The surface this nanobody came to cover on its target, a ChsH2 C-terminal OB-fold domain-containing protein from Leptospiraceae, was a patch of strands and neighbouring loops. The strands contributed mostly nonpolar side chains and threonines, while the loops mixed small and hydrophobic residues with charged ones. All the structures and outcomes here came from computer prediction, and none from experiment.

Target sequence: MNTSGELGRTIPAVKCKDCGTPHPKGIAACPACGSMNLEDYEARGTGAIYTYSVNTFVPMGKHKARAPYCMAVVETDDKMRITAIVEMPDANTAKIGDKVQFKAYEDKLTPIFERV

Starting nanobody, a VHH of 121 residues: QVQLVESGGGLVQPGGSLRLSCAASGIIDDIYYMGWYRQAPGKQRELVARSDHLGILIYADSVKGRFTISRDNDKSTVYLQMNSLKPEDTAVYYCNITYDDGYSIEPVASWGQGTQVTVSS

Computed backbone of the complex, before any changes:
Amino acid sequence: MNTSGELGRTIPAVKCKDCGTPHPKGIAACPACGSMNLEDYEARGTGAIYTYSVNTFVPMGKHKARAPYCMAVVETDDKMRITAIVEMPDANTAKIGDKVQFKAYEDKLTPIFERV
Amino acid sequence: QVQLVESGGGLVQPGGSLRLSCAASGIIDDIYYMGWYRQAPGKQRELVARSDHLGILIYADSVKGRFTISRDNDKSTVYLQMNSLKPEDTAVYYCNITYDDGYSIEPVASWGQGTQVTVSS
Repeated sequence: MNTSGELGRTIPAVKCKDCGTPHPKGIAACPACGSMNLEDYEARGTGAIYTYSVNTFVPMGKHKARAPYCMAVVETDDKMRITAIVEMPDANTAKIGDKVQFKAYEDKLTPIFERV
Repeated sequence: QVQLVESGGGLVQPGGSLRLSCAASGIIDDIYYMGWYRQAPGKQRELVARSDHLGILIYADSVKGRFTISRDNDKSTVYLQMNSLKPEDTAVYYCNITYDDGYSIEPVASWGQGTQVTVSS
């Protein structure tokens, strides 16, 4: 995990104006409270893998060339949960709690993290 | 833009079931989120159920265990199976997707026109 003095890139996201919870871009309503009142928010780009799967055989789709790759729910340090691809040298070494840093969006809304 | 057409609404007794369908047409490179929302008279539109491209599902607390979202990727169709319906489920139900249309810089959202669900004896 990065120290508090070394901030990674922030994640363009949204925050619910009614309940204050942060969420990924592209949602139509807050998953926590159902409100559609969302404002732009810069989320912490550091966090950890909350849960994951490793896609080893991907016969079709835009991500087939990445296989094997780790697709995960990342929980950021400010408690946003975001579904993302997590880059690492060997996807089969992924585990819950691995520290990650936001890299970029690909394809407009596909978040990419890298394991640190 | 993607055109969305909802169907499957109607009048049903409490405890009954309905299955909503939302058929998508048009150019879709990638679907990021797809889901169902509802709006009762005088209330804000609220999330009912949503799926992301990893298959993570989120349901409103009021519908958990009674409603199930699913999709048929071959037909670009989203479903909402609604069981054990209650009068408080009465609303117009809207389908929504957030997707890559292959042209726009930002992700695009499309909403259906809505289908009425009425639960009353």

Residues are numbered sequentially along each chain, without an antibody numbering scheme. Each candidate was made from the best design so far, called the parent, and compared with it.

## Candidate 1: T98F

With T98F, the binder likely ranked below its parent, the starting design. The replacement put an aromatic ring in place of a small polar side chain in CDR3. Neither design could be placed reliably on the target, so there were no contacts to explain the drop.

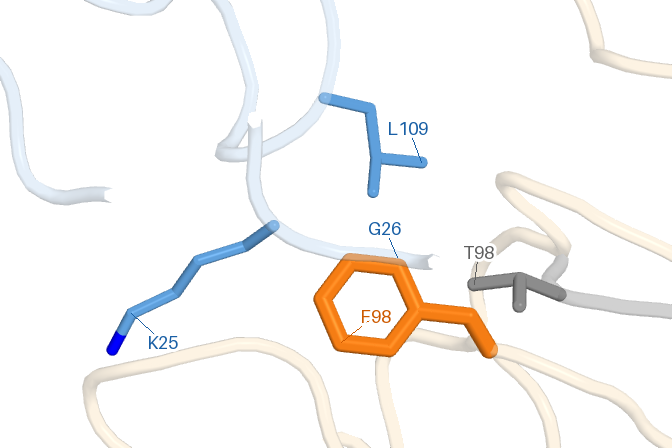
T98F beside target Lys25, Gly26 and Leu109, with the old side chain in gray, the new one in orange and the target's residues in blue. Dashes in these pictures mark polar contacts in a single prediction; the text counts only contacts that most of the models share.

## Candidate 2: Y32G

The Y32G variant was predicted to bind less tightly than the parent. Glycine removed a ring from CDR1 and would have allowed the backbone more freedom, but with the binding geometry unresolved, the cause remained open.

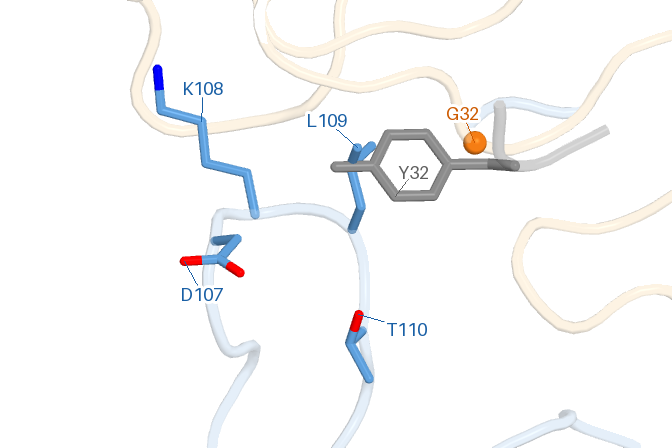
Y32G with target Asp107, Lys108, Leu109 and Thr110.

## Candidate 3: P107G

Judged against the parent, the P107G variant's modelled hold on the target was looser. Binder Pro107 may have usefully stiffened CDR3, although that was only a guess from general chemistry, since the complex was still uncertain.

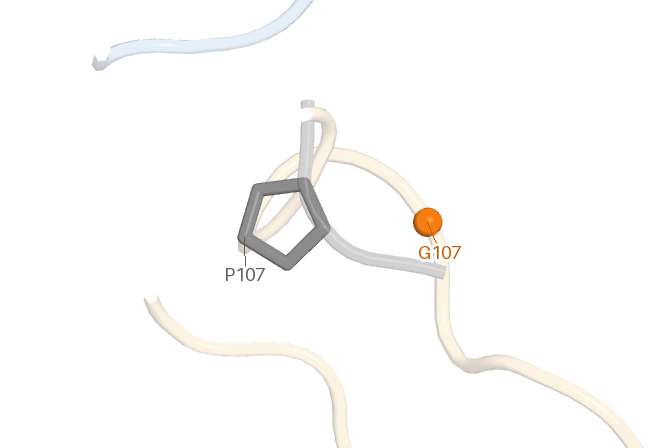
P107G, with the old binder laid onto the new pose and no target residue near enough to draw.

## Candidate 4: D100S

With D100S, the binder's predicted hold loosened. Serine took a negative charge out of CDR3, and again no trustworthy interface emerged to show why that mattered.

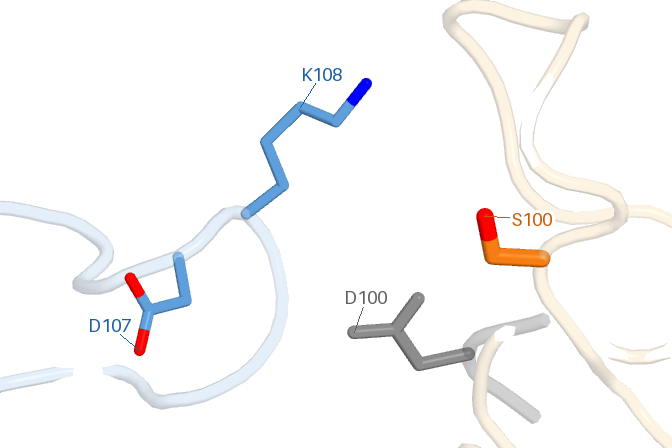
D100S next to target Asp107 and Lys108.

## Candidate 5: L54T + G102D + Y103E

With L54T + G102D + Y103E, the binder likely fell behind the parent. CDR2 traded a leucine for a smaller, more polar residue, and CDR3 gained acidic side chains. The replacements came together and gave no dependable pose, so none could be singled out.

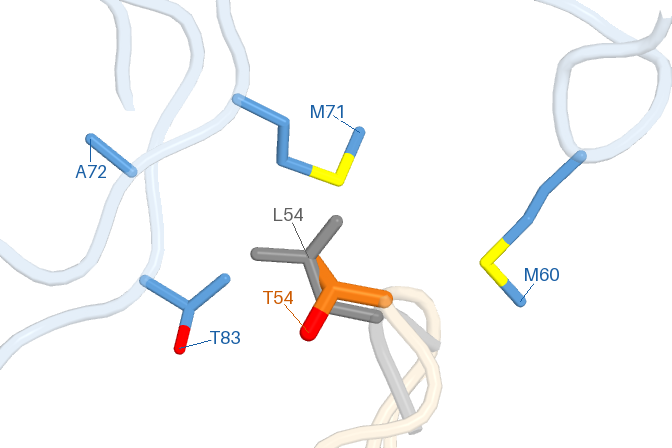
L54T with target Met60, Met71, Ala72 and Thr83.

## Candidate 6: Y33E

The Y33E variant was expected to bind more weakly than the parent. A carboxylate replaced an aromatic side chain in CDR1, but the binder's placement was too doubtful to tie the loss to any contact.

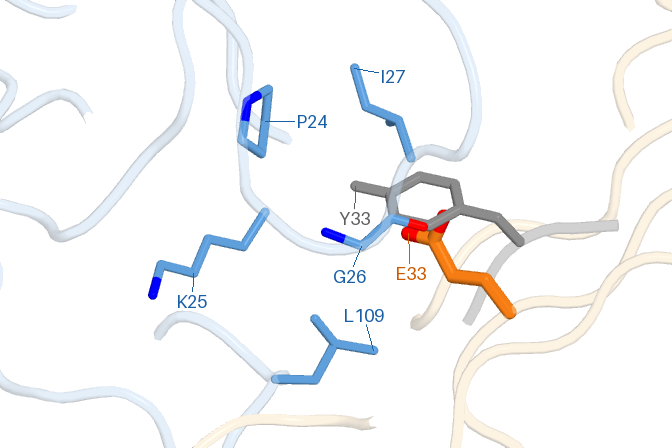
Y33E near target Lys25, Gly26, Ile27 and Leu109.

## Candidate 7: T98K

Compared with the parent, the T98K variant had a looser computed hold. A long, positively charged side chain in CDR3 left the orientation unsettled and the result unexplained. The starting design remained the parent.

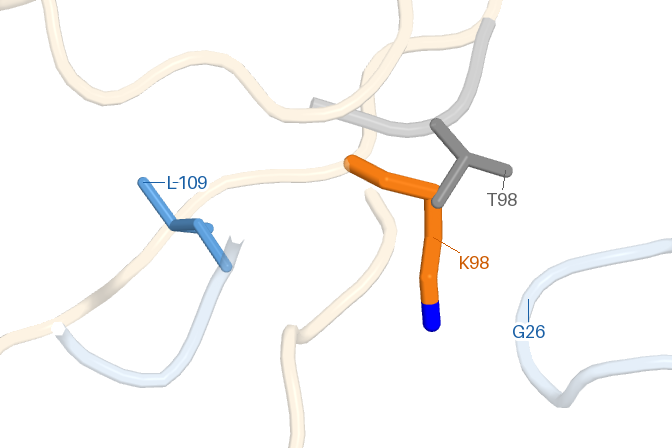
T98K beside target Gly26 and Leu109.

## Candidate 8: H53V

With H53V, the binder's predicted hold tightened greatly, and the nanobody took up a well-defined position. The new Val53 in CDR2 only grazed target Thr83, Leu109, Thr110 and Pro111. Such light contact hardly explained so large a gain. More plausibly, the bulkier, more polar histidine had fitted poorly against these strand residues, and a compact hydrophobic side chain let the surrounding loops settle. H53V was carried forward.

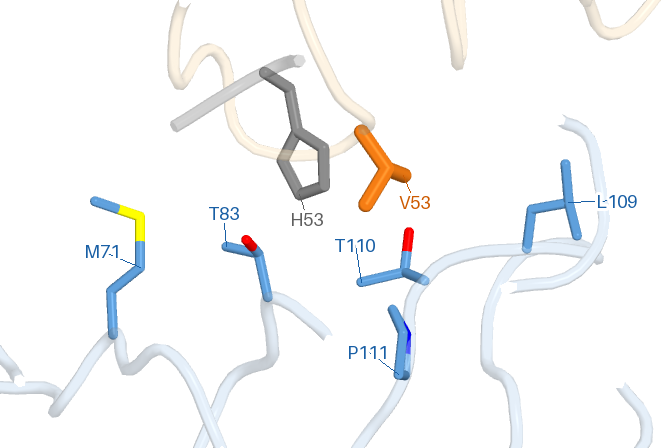
H53V with target Met71, Thr83, Leu109, Thr110 and Pro111.

## Candidate 9: Y32G

With Y32G, now on the Val53 background, the binder likely ranked below the parent. Tyr32 in CDR1 had hydrogen-bonded to the backbone of target Asp107 and rested against target Asp107, Lys108 and Leu109. Glycine kept only a faint touch on that leucine.

The losses spread: binder Asp30 gave up its salt bridge to target Lys62, and binder Tyr33 came off target Leu109. New packing between binder Thr98 and target Gly26 evidently did not compensate. In this parent, the tyrosine seemed to help position the rest of CDR1.

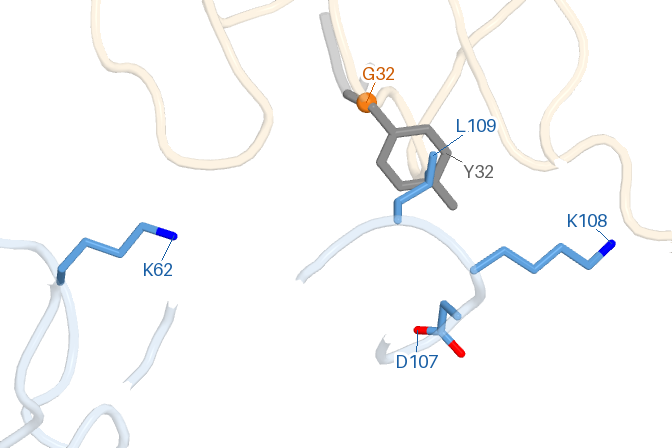
Y32G with target Lys62, Asp107, Lys108 and Leu109.

## Candidate 10: Y33V

The Y33V variant was predicted to bind less tightly than the parent. Tyr33 in CDR1 had stretched across target Gly26, Ile27 and Leu109, whereas the shorter valine only just reached the glycine.

Binder Ile31 gained packing against target Lys62, binder Tyr37 a hydrogen bond to the backbone of target Ala28, and binder Thr98 packing against target Gly26. However, binder Asp30 lost its salt bridge, and binder Tyr32 lost its hydrogen bond and packing with target Asp107. Part of the cost probably came from disturbing those neighbours.

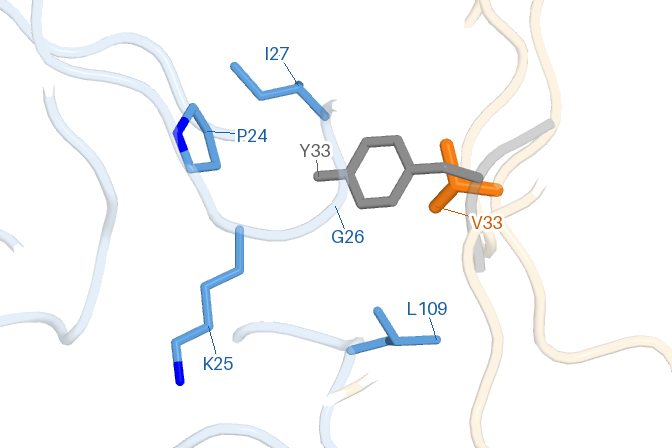
Y33V near target Lys25, Gly26, Ile27 and Leu109.

## Candidate 11: D100Y

Judged against the parent, the D100Y variant's modelled hold was far looser. Asp100 in CDR3 had lain against target Lys108 and formed a salt bridge with it. With tyrosine there, the binder no longer had a reliable pose. Losing the charge pair was a reasonable explanation, though the ring's bulk may also have contributed.

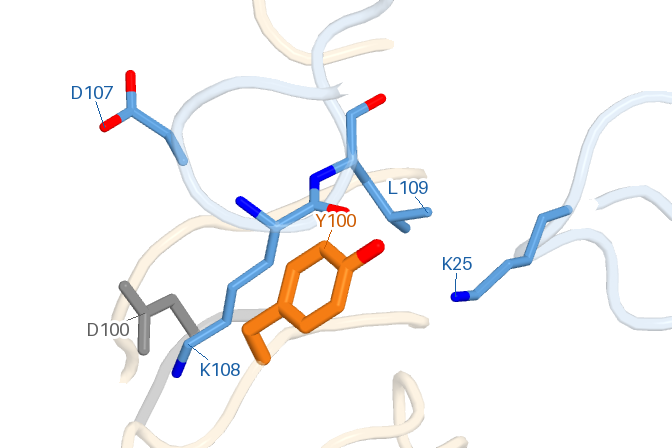
D100Y laid onto the earlier design's pose, with target Lys25, Asp107, Lys108 and Leu109.

## Candidate 12: Y32R + D52E + D100N

With Y32R + D52E + D100N, the predicted hold loosened sharply, and the binder's position became uncertain. In the parent, binder Tyr32 had hydrogen-bonded to the backbone of target Asp107, binder Asp52 in CDR2 had hydrogen-bonded to and packed against target Thr83, and binder Asp100 had paired with target Lys108.

Each replacement offered a possible cause. Arginine brought positive charge near the target's lysines, glutamate lengthened a side chain that already reached its partner, and asparagine could not form a salt bridge. Their separate effects were not resolved.

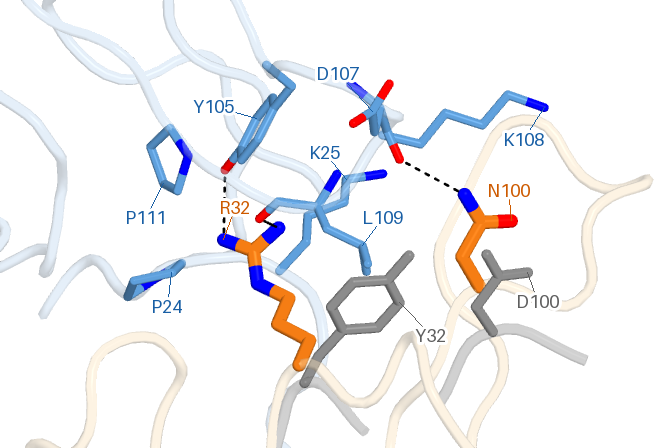
Y32R and D100N with target residues including Lys25, Asp107, Lys108 and Leu109.

## Candidate 13: T98P

With T98P, the binder likely ranked far below the parent. Thr98 in CDR3 had hydrogen-bonded to the backbone of target Gly26, and the proline variant found no convincing placement. Proline cannot donate a hydrogen bond and restricts the backbone, so it may have both removed that link and distorted the loop. The parent still carried H53V alone.

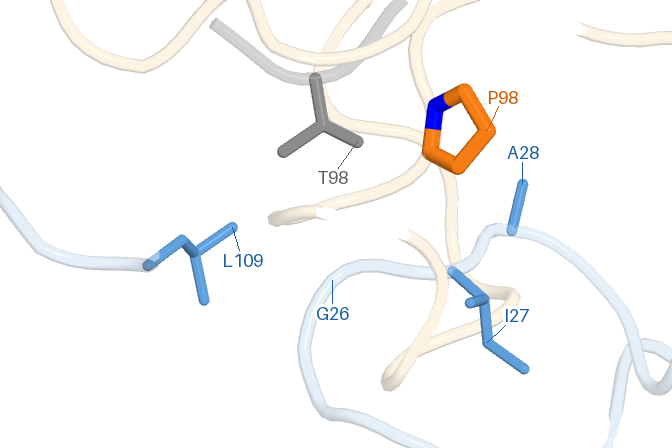
T98P laid onto the earlier design's pose, with target Gly26, Ile27, Ala28 and Leu109.

## Candidate 14: Y32G + N96H + T98F

The Y32G + N96H + T98F variant was predicted to bind far more tightly than the parent. In CDR3, His96 packed against target Ala28, which Asn96 had only brushed. Binder Phe98 exchanged the threonine's hydrogen bond for packing across target Lys25, Gly26 and Leu109.

In CDR1, Gly32 again gave up the tyrosine's contacts and scarcely met target Leu109. This time, though, binder Asp30 kept its salt bridge and gained packing against that leucine. Binder Tyr33 lost its packing with the same leucine, and binder Leu47 came off target Pro31.

Y32G alone had hurt this parent, and T98F alone had hurt the starting design, so the credit belonged to the combination. Perhaps the new CDR3 rings covered the target loop more fully while glycine let CDR1 adjust around them. All three replacements were carried forward.

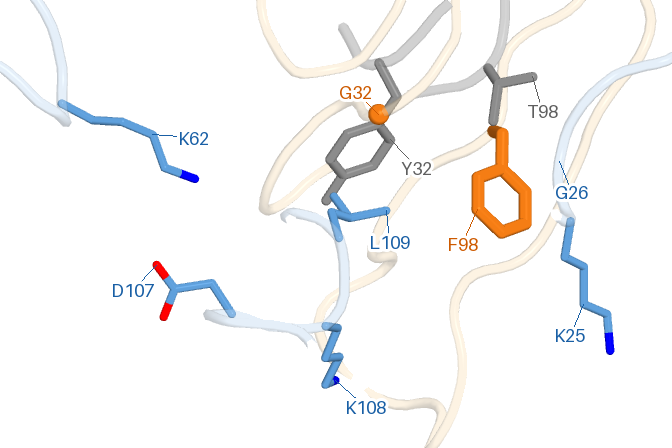
Y32G and T98F with target Lys25, Gly26, Lys62, Asp107, Lys108 and Leu109.

## Candidate 15: Y33V

Against this new parent, the Y33V variant's computed hold was firmer. Binder Tyr33 had packed against target Gly26 and Ile27, and valine kept only the Gly26 contact, so the contacts alone did not explain the gain.

They did suggest why the earlier penalty had gone. Binder Phe98 now covered target Leu109, there was no Tyr32 left in CDR1 to disturb, and the salt bridge from binder Asp30 survived. A smaller side chain may also have sat more comfortably alongside the phenylalanine. Y33V was kept.

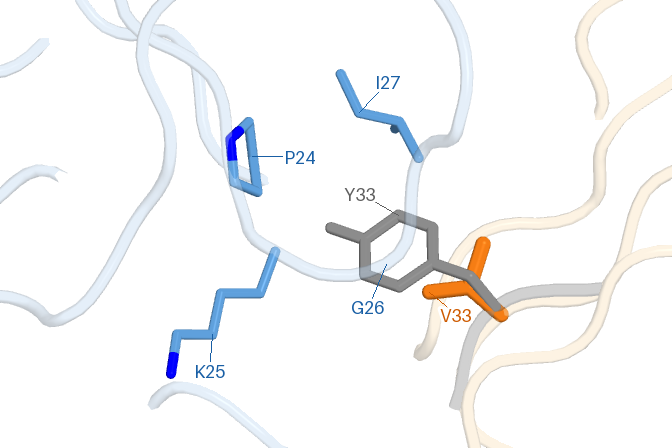
Y33V with target Pro24, Lys25, Gly26 and Ile27.

## Candidate 16: G32I + V53W + I105E

With G32I + V53W + I105E, the binder's predicted hold loosened greatly, despite some added contact. Ile32 in CDR1 packed against target Leu109, which glycine had hardly reached. In CDR2, Val53 had by now been resting on target Leu109 and Pro111. Tryptophan kept those contacts, extended to target Thr83 and Thr110, and hydrogen-bonded to the Thr83 backbone. Position 105 in CDR3 only skimmed target Lys108, before and after.

Meanwhile, binder Asp52 lost its hydrogen bond and packing with target Thr83, and binder Asp30 lost its salt bridge to target Lys62. The larger side chains may have displaced these polar contacts, although no single replacement could be blamed. The parent was retained.

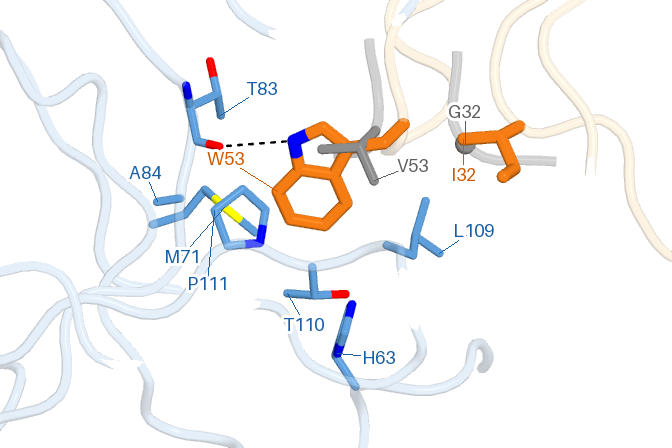
V53W and G32I with target His63, Met71, Thr83, Ala84, Leu109, Thr110 and Pro111.

## The final design and what the target favored

The best design was candidate 15, carrying Y32G + Y33V + H53V + N96H + T98F. It was predicted to bind far better than the starting design, through a confidently modelled interface.

Final sequence: QVQLVESGGGLVQPGGSLRLSCAASGIIDDIGVMGWYRQAPGKQRELVARSDVLGILIYADSVKGRFTISRDNDKSTVYLQMNSLKPEDTAVYYCHIFYDDGYSIEPVASWGQGTQVTVSS

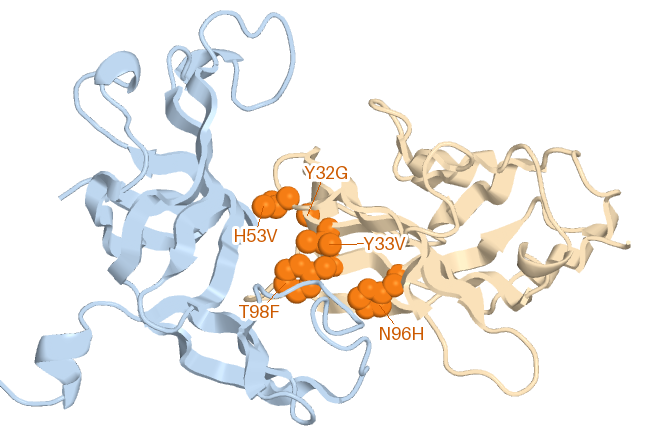
The whole final complex, with the target in pale blue, the binder in pale orange and the side chains that differ from the start as orange spheres.

Against the target's strands, the predictions favored a compact hydrophobic residue at binder position 53, the only site where a lone replacement brought a large gain. Beside it, binder Leu54 covered target Met71, Thr83, Ala84 and Ile85, and binder Asp52 hydrogen-bonded to that threonine.

Along the target loop from Lys25 to Ala28, they favored rings at binder positions 96 and 98 together with small residues at 32 and 33. Binder Arg50 lay against target Ile27, and the framework helped too: binder Tyr37 and Trp111 met target Ala28, while binder Arg45 and Trp111 met target Met36.

They also favored acidic partners for the target's lysines, with binder Asp30 on target Lys62 and binder Asp100 on target Lys108. The latter lysine was further held by the backbone of binder Ser104 and by packing from binder Pro107.

The changes to avoid, by these predictions, were removing the charge at binder position 100, placing proline at 98, and probably adding bulk at 32 and 53 at the expense of neighbouring polar contacts. Shrinking the CDR1 tyrosines was favored only in designs that also had His96 and Phe98 in CDR3, so a replacement that failed in one parent was worth retesting once its surroundings had changed.